A phenylalanine sits on a helix of our target, a putative endonuclease from Pontibacter, offering its aromatic ring to a nanobody. Around it lie charged helical side chains, strands and loops. Everything we follow here, structures and binding outcomes alike, is predicted by computation, and none of it comes from an assay.

Here is the target: MQPNQHANHFYVYILGDQSQPQLSIGISENLLQQMAGNGSQSGQFKLVYYEHYDLEEVARVREYRIKSAAPEDHFRLVESMNPNWLDLTDTLS

And here is the starting nanobody: QLQLVESGGGLVQAGGSMRLSCAASRNIAYYSMGWHRQAPGKQRELVAKIKITHTDYADSVKGRFTISRDNTKNTVYLQMNSLKVEDTAVYYCAARNMITDKTYWGQGTQVTVSS

Here is the predicted structure of the unmutated complex.
């Protein structure tokens, strides 16, 4: 009997914190729900980057590699796929 | 708060060269930095912009102007070559925080190109 057979959407994401202009990296199985509940009140967080994976192990390796890089490399990564630094929350539907 | 101070402007003959500098009061590594200009009686226009990996230029200055940044000195430069009388303007440094979208402006430096 398998405890969880349908957790196959793993998002590695980067948020911009508008109160302290820095980036935070994380992983989520339901990024849309997280953004809805994560206090987007007053626009404090901006979703600037995400990657989708089918396997948790792959996503966690990716998250670790991004977190281990210097902050400047996070900015380069965001700009590589989101050059205008748009809030990507609406793309999650 | 981010403060920007331009320098390097002045009078120059047409065909000459000039380098503008913009010193920032804080780390600019993750700002979009740019130069804008405003000639008398005209709207302020983008001249050049430098982001993390990208640069962009107004068509009127391509091939003549080069934007660069030195993040270790918190400084942005505009190298202006082959200057024309129509390049005469006040040049403003701008910094846009790409997370907050807030834009900061310098006081401007006058560039006057005479023939």
């Amino acid at each position: 009997m398998q405890p969880n057979q349908h957790a196959n959407h793993f998002y590695v994401y980067i948020l911009g914190d508008q109160s302290q202009p820095q980036l935070s990296i994380g992983i989520s199985e339901n990024l849309l729900q997280q953004m809805a509940g994560n206090g987007s009140q007053s626009g404090q967080f901006k979703l600037v980057y995400y990657e989708h994976y089918d396997l948790e192990e792959v996503a966690r390796v990716r998250e670790y590699r991004i977190k281990s890089a210097a902050p400047e490399d996070h900015f380069r990564l965001v700009e590589s796929m989101n050059p205008n630094w748009l809030d990507l929350t609406d793309t999650l539907s | 708060q981010l403060q920007l101070v331009e320098s390097g402007g002045g009078l120059v003959q047409a065909g000459g060269s000039m380098r503008l500098s913009c010193a920032a009061s804080r780390n600019i590594a993750y700002y979009s930095m740019g130069w804008h200009r405003q000639a008398p009686g005209k709207q302020r226009e983008l001249v050049a912009k430098i982001k993390i990996t990208h640069t962009d230029y107004a068509d009127s200055v391509k091939g003549r102007f080069t934007i660069s940044r030195d993040n270790t000195k918190n400084t942005v430069y505009l190298q202006m070559n082959s200057l024309k009388v129509e390049d005469t303007a006040v040049y403003y440094c701008a910094a846009r925080n790409m997370i907050t979208d807030k834009t900061y402006w310098g006081q401007g430096t006058q560039v006057t190109v005479s023939s």

Numbering is sequential along each chain, with no antibody scheme, and our phenylalanine is target F75. From the binder's CDR1 loop, Y30 rests against it. In CDR2, I52 covers target F75, R76 and E79, residues 52 to 54 hydrogen-bond to E79, and K51 bonds to the backbone of target P83. In CDR3, M98 lies against target W85, D101 forms a salt bridge with target K46, and I99 settles among target G16, Q18, P21, Q22, L23 and F75.

Every change is made in the binder, on the current lead, which at first is this starting design.

## Variant 1

I52L/N97S/I99V is predicted to weaken binding. Both isoleucines touch target F75 in the current lead, while N97 only grazes P21. Reshaping one isoleucine and shortening the other may loosen the fit, but the variant cannot be placed reliably, so its contacts are unknown.

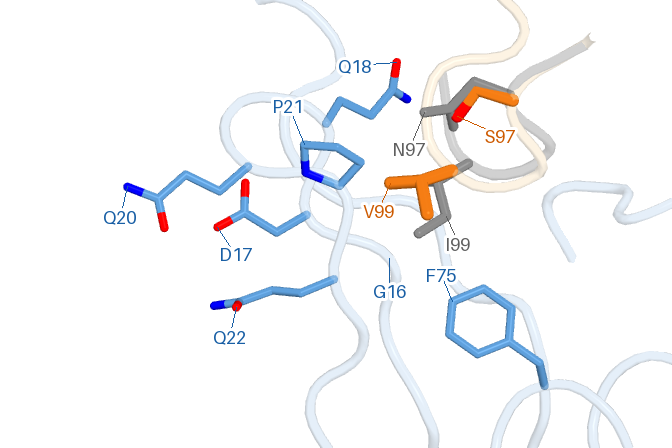
I99V and N97S laid onto the earlier pose near target Q18, P21 and F75, with old side chains gray, new ones orange and target residues blue. Dashes in these pictures mark polar contacts in a single prediction; the text counts only contacts that most of the models share.

## Variant 2

With Y30F/N97G, the modelled interaction gets weaker. The ring that meets target F75 loses its hydroxyl, and CDR3 gains a glycine, which could make it floppier. No dependable pose emerges, and we cannot tell which change is responsible.

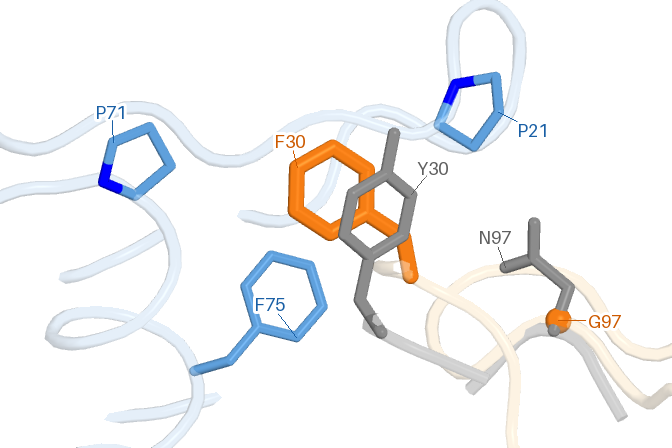
Y30F and N97G beside target P21, P71 and F75.

## Variant 3

I99N/T100D is far inferior by the score. An amide replaces the hydrocarbon lying against target G16, L23 and F75, and a negative charge replaces the threonine against Q18. The pose is uncertain, but the cost of stripping water from these polar groups is a plausible explanation.

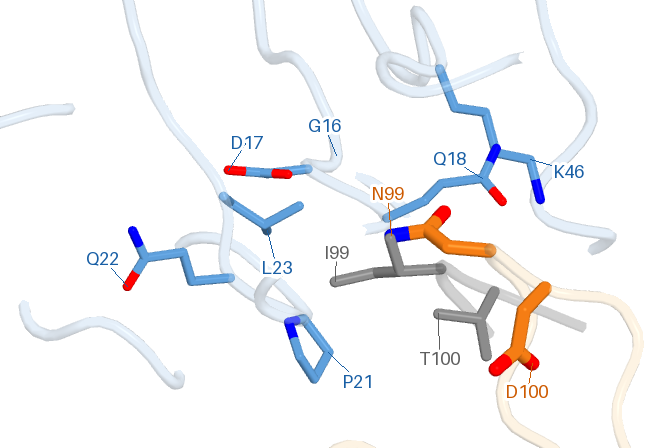
I99N and T100D laid onto the earlier pose, among target G16, Q18, L23 and K46.

## Variant 4

With I99Y alone, the modelled interface deteriorates. The isoleucine's broad contact, from target G16 to F75, gives way to an unsettled placement. Here we can blame a single position, and I infer that this spot suits a compact, branched side chain better than a long phenolic one.

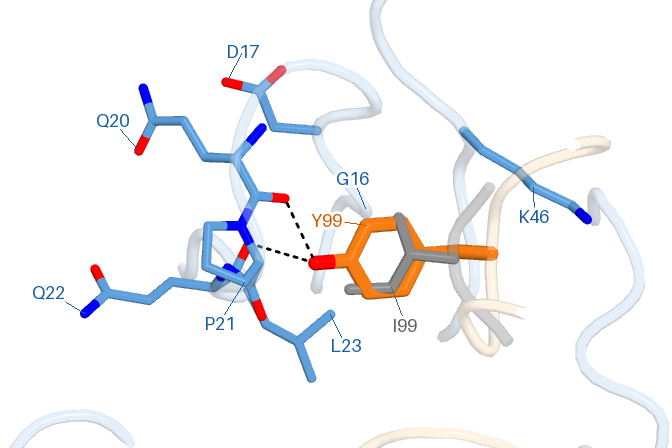
I99Y with target G16, P21, Q22 and L23.

## Variant 5

A29L/Y30L is predicted to strengthen binding. A29 has no lasting contact, whereas L29 reaches target E72 and F75. L30 keeps the tyrosine's contact with F75 and adds P21. Meanwhile binder I99 trades P21 for K46 and W85, and D101 loses its salt bridge. More hydrophobic cover around F75 probably outweighs that loss. Both leucines go forward in the current lead.

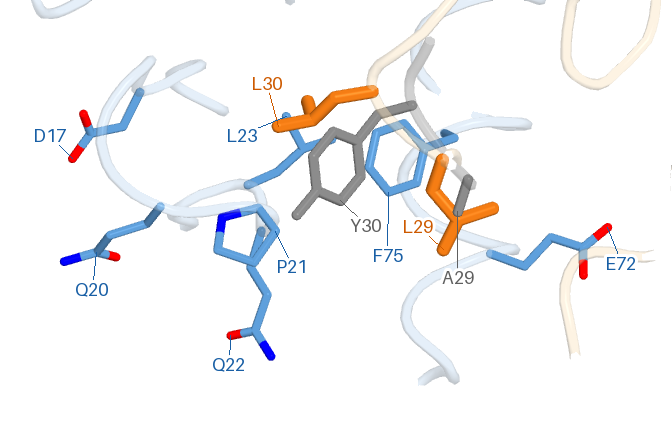
Y30L and A29L near target P21, E72 and F75, with the old binder laid onto the new pose.

## Variant 6

K51L/I52V is inferior by the score. L51 leans on target E79, but its side chain cannot replace the lysine's hydrogen bond to P83. The shorter V52 keeps F75 and its backbone bond to E79, yet stops packing against R76 and E79. Either loss could matter.

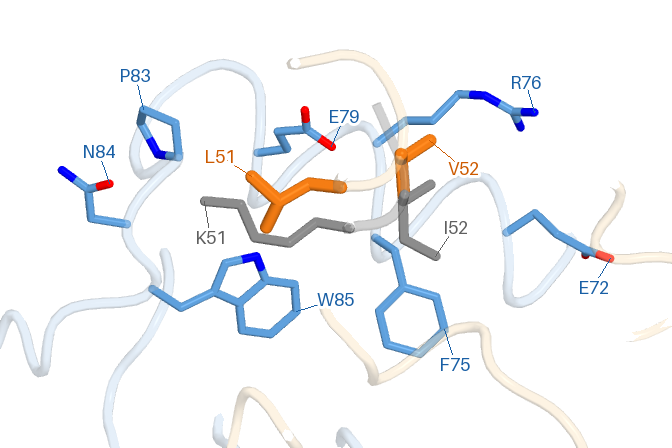
I52V and K51L facing target F75, R76, E79 and P83.

## Variant 7

Under K51I/I52F/I99G, the modelled interaction gets much weaker. These changes remove the donor to target P83, put a ring where isoleucine meets the helix, and delete the side chain touching G16, K46 and W85. Without a trustworthy pose, we cannot divide the blame.

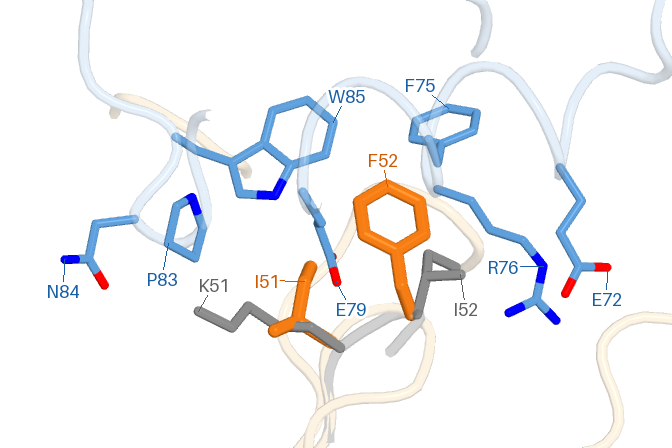
I52F and K51I laid onto the earlier pose, by target F75, E79 and P83.

## Variant 8

K51R/T100Y is predicted to weaken binding greatly. The current lead uses these positions to bond to target P83 and touch Q18, and the variant finds no clear placement. Arginine preserves the positive charge, so extra bulk at either site is a likelier problem.

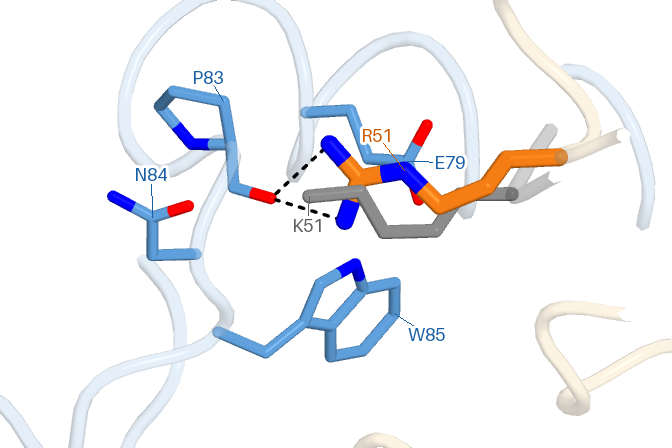
K51R with target E79, P83, N84 and W85.

## Variant 9

With I52G/I99N, the modelled interface deteriorates sharply. Glycine has no side chain to lay on target F75 and R76, and asparagine is a polar substitute beside W85. The pose is unresolved, probably because two hydrophobic anchors disappear together.

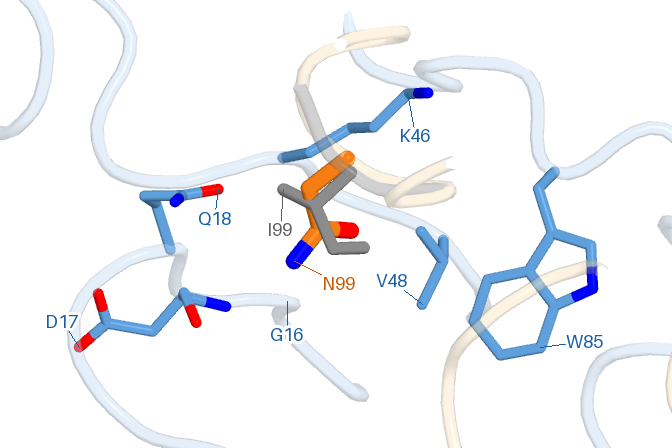
I99N laid onto the earlier pose, near target G16, K46 and W85.

## Variant 10

L29V/K51N/I52W is superior by the score. V29 keeps target F75 but releases E72, which the large W52 now reaches, along with F75 and E79. N51 makes the same kind of bond to P83 as lysine, using a short, neutral side chain. Binder K49 also gains a hydrogen bond to target N84, although R96 comes close to the like-charged K46. No single change can take the credit, and all three enter the current lead.

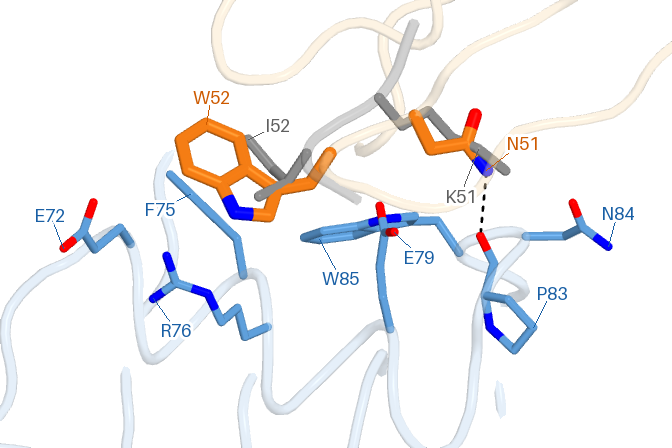
I52W and K51N alongside target E72, F75, E79 and P83.

## Variant 11

With M98F, the modelled interaction gets stronger. The partners stay the same: a backbone hydrogen bond to target K46 and packing against W85. A flat, rigid ring presumably fits that tryptophan better than flexible methionine does. F98 joins the current lead.

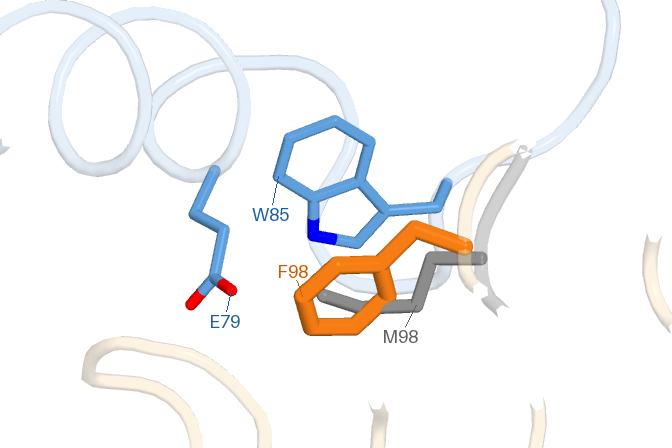
M98F next to target W85 and E79.

## Variant 12

N51D/R96K is predicted to weaken binding by a wide margin. In the current lead, N51 and R96 bond to the target backbone at P83 and N84, respectively. Aspartate cannot donate such a bond and may repel E79, while lysine lacks arginine's reach. These remain inferences, since the variant has no reliable pose.

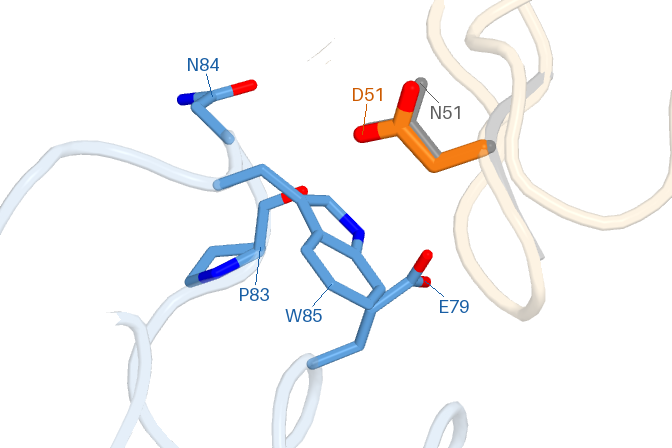
N51D laid onto the earlier pose, beside target E79, P83 and N84.

## Variant 13

V29Y leaves the modelled interaction about the same. Tyrosine touches target F75 just as valine does, and its larger ring finds no further partner. The current lead keeps V29.

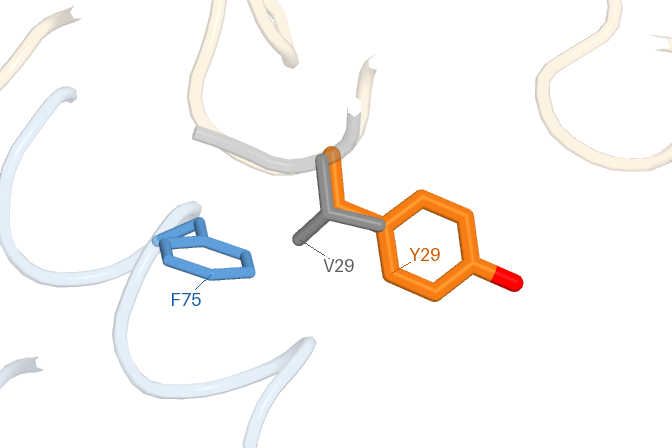
V29Y and target F75.

## Variant 14

With V29L/L30W, the modelled interface improves. W30 retains target P21 and F75 and extends to Q22 and L23, spanning from the helix to a strand. L29 only brushes F75, and binder I99 again exchanges P21 for K46 and W85. The broad indole is a plausible contributor, though the changes are not tested apart. Both pass into the current lead.

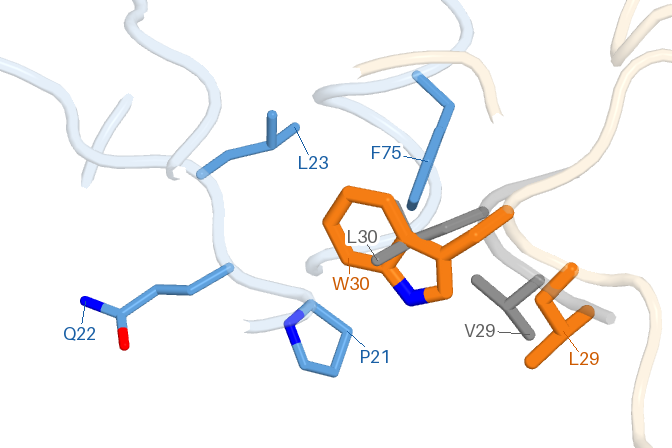
L30W and V29L with target P21, Q22, L23 and F75.

## Variant 15

N51K/H54L is far inferior by the score. N51 bonds to target P83, while H54 rests on that proline and bonds through its backbone to E79. The variant's own contacts are uncertain. Lysine serves at 51 in earlier leads, so the trouble may be the lost histidine, or a poorer fit for lysine among its new neighbours.

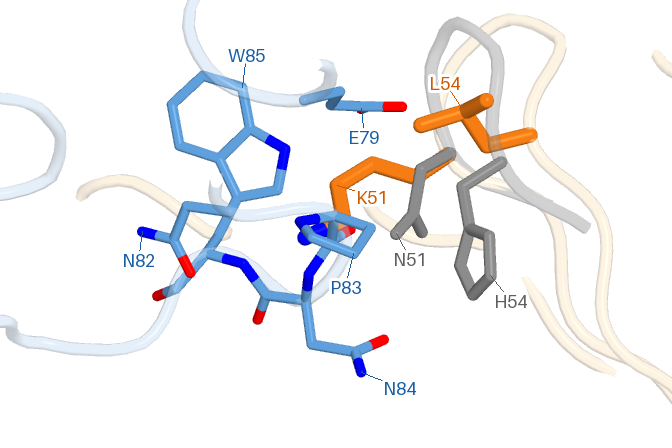
N51K and H54L laid onto the earlier pose, near target E79, P83 and N84.

## Variant 16

W52I is predicted to leave binding essentially unchanged. Isoleucine gives up target E72 and packs against E79, keeping both F75 and the backbone bond to E79. This suggests that a large ring is optional here, and cautions us against crediting tryptophan alone in variant 10. The current lead retains W52.

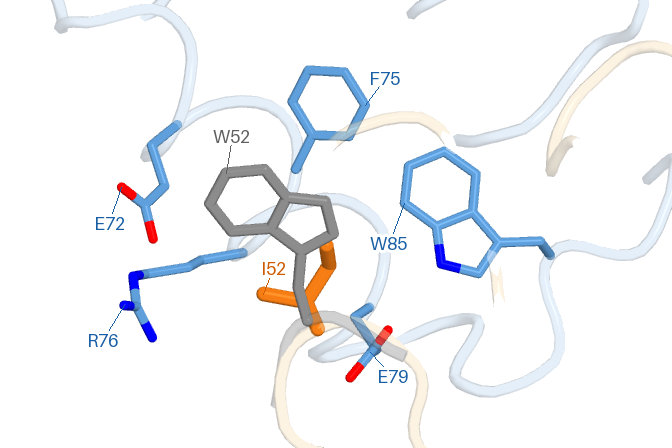
W52I against target E72, F75, R76 and E79.

## Variant 17

With N51M/F98K, the modelled interaction gets far weaker. M51 merely skims target E79, P83 and W85, with no hydrogen bond to P83. K98 keeps the backbone bond to K46 and still touches W85, but brings a charge in place of a ring. Binder K49 and H54 also lose their bonds to N84 and E79, so the polar network of CDR2 appears to fray.

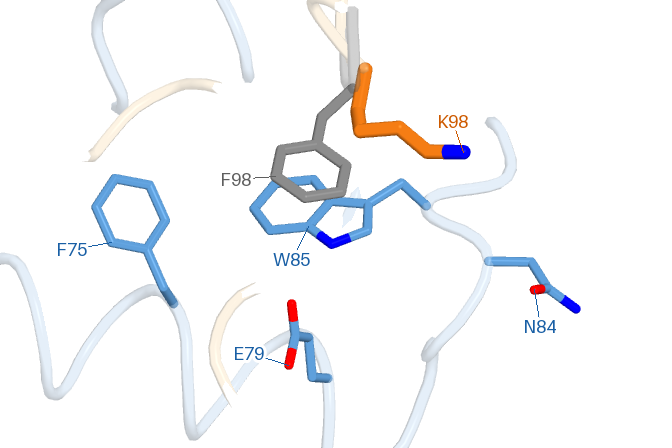
F98K among target F75, E79, N84 and W85.

## Variant 18

F98Y/I99F makes the modelled interface deteriorate severely. Y98 keeps its predecessor's contacts. F99 exchanges target K46 for L23 and even adds a backbone bond to Q18. The contacts do not explain so large a decline, although crowding by the neighbouring rings is possible.

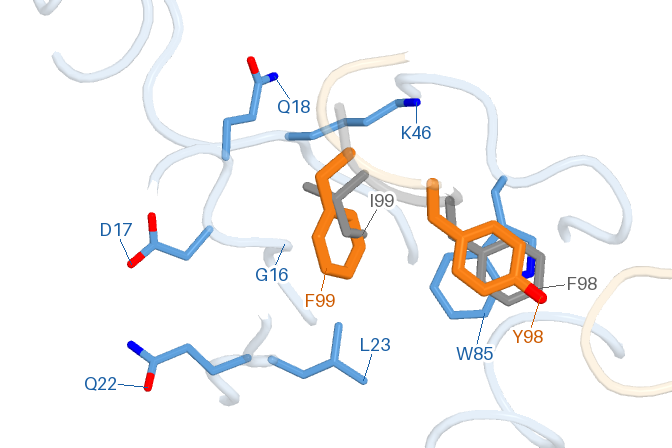
I99F and F98Y with target G16, Q18, L23, K46 and W85.

## Variant 19

W30Y/F98N is predicted to weaken binding. Y30 holds target Q22, L23 and F75 but loses P21. N98 keeps the bond to K46 and offers W85 a smaller, polar surface, while binder I99 shifts from K46 and W85 toward P21 and Q22. Reduced hydrophobic cover at either changed position could account for the result.

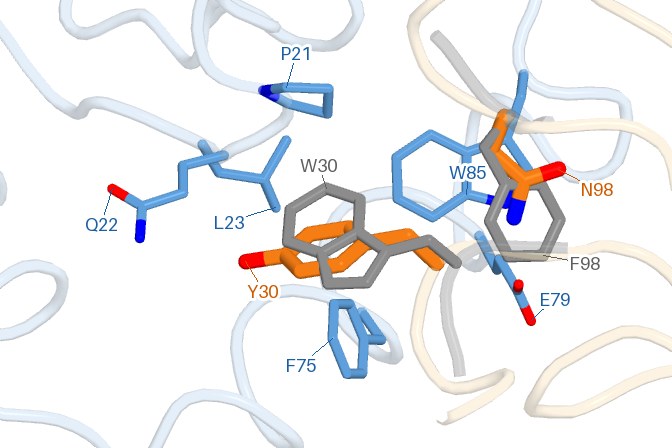
W30Y and F98N near target P21, L23, F75 and W85.

## What this target wants

The best design overall is variant 14, far superior to the start by the score and with a confidently predicted interface. It carries A29L/Y30W/K51N/I52W/M98F.

Here is its sequence: QLQLVESGGGLVQAGGSMRLSCAASRNILWYSMGWHRQAPGKQRELVAKINWTHTDYADSVKGRFTISRDNTKNTVYLQMNSLKVEDTAVYYCAARNFITDKTYWGQGTQVTVSS

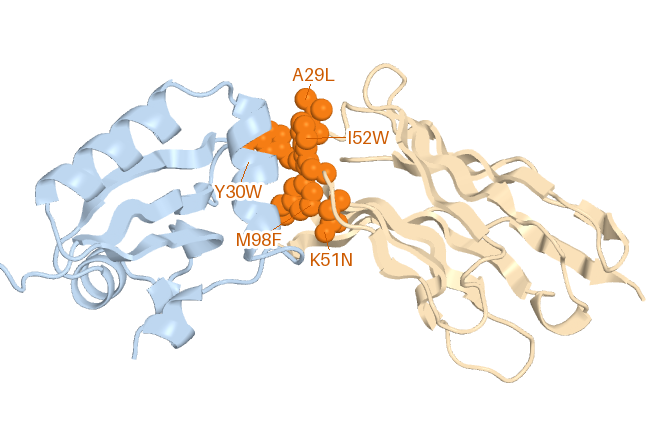
The whole final complex, with the target pale blue, the binder pale orange and the side chains that differ from the start as orange spheres.

The predictions favor hydrophobic cover around target F75. At binder position 30, the best design uses a tryptophan that also reaches P21, Q22 and L23. At 52, tryptophan and isoleucine serve about equally. Position 29 seems tolerant, with tyrosine adding nothing over valine.

Along target E79, P83 and N84, they favor hydrogen bonding. Binder residues 52 to 54 hold E79 through backbone bonds, helped by the T53 hydroxyl, while K49 and R96 engage N84. Position 51 appears best served by a small, neutral donor to P83. Variants with hydrophobic, acidic or arginine side chains there all fare worse, though each carries other changes too.

In CDR3, they favor phenylalanine at 98 against target W85, and isoleucine at 99 among G16, Q18, K46 and W85. Beside these, binder T100 touches Q18, and D101 again pairs with K46 in the final model. Every variant replacing I99 falls behind, although only tyrosine is tested alone. On these predictions, then, avoid shrinking or enlarging that isoleucine, putting polar side chains at 98 or 99, or giving up the hydrogen bonds to the target's backbone.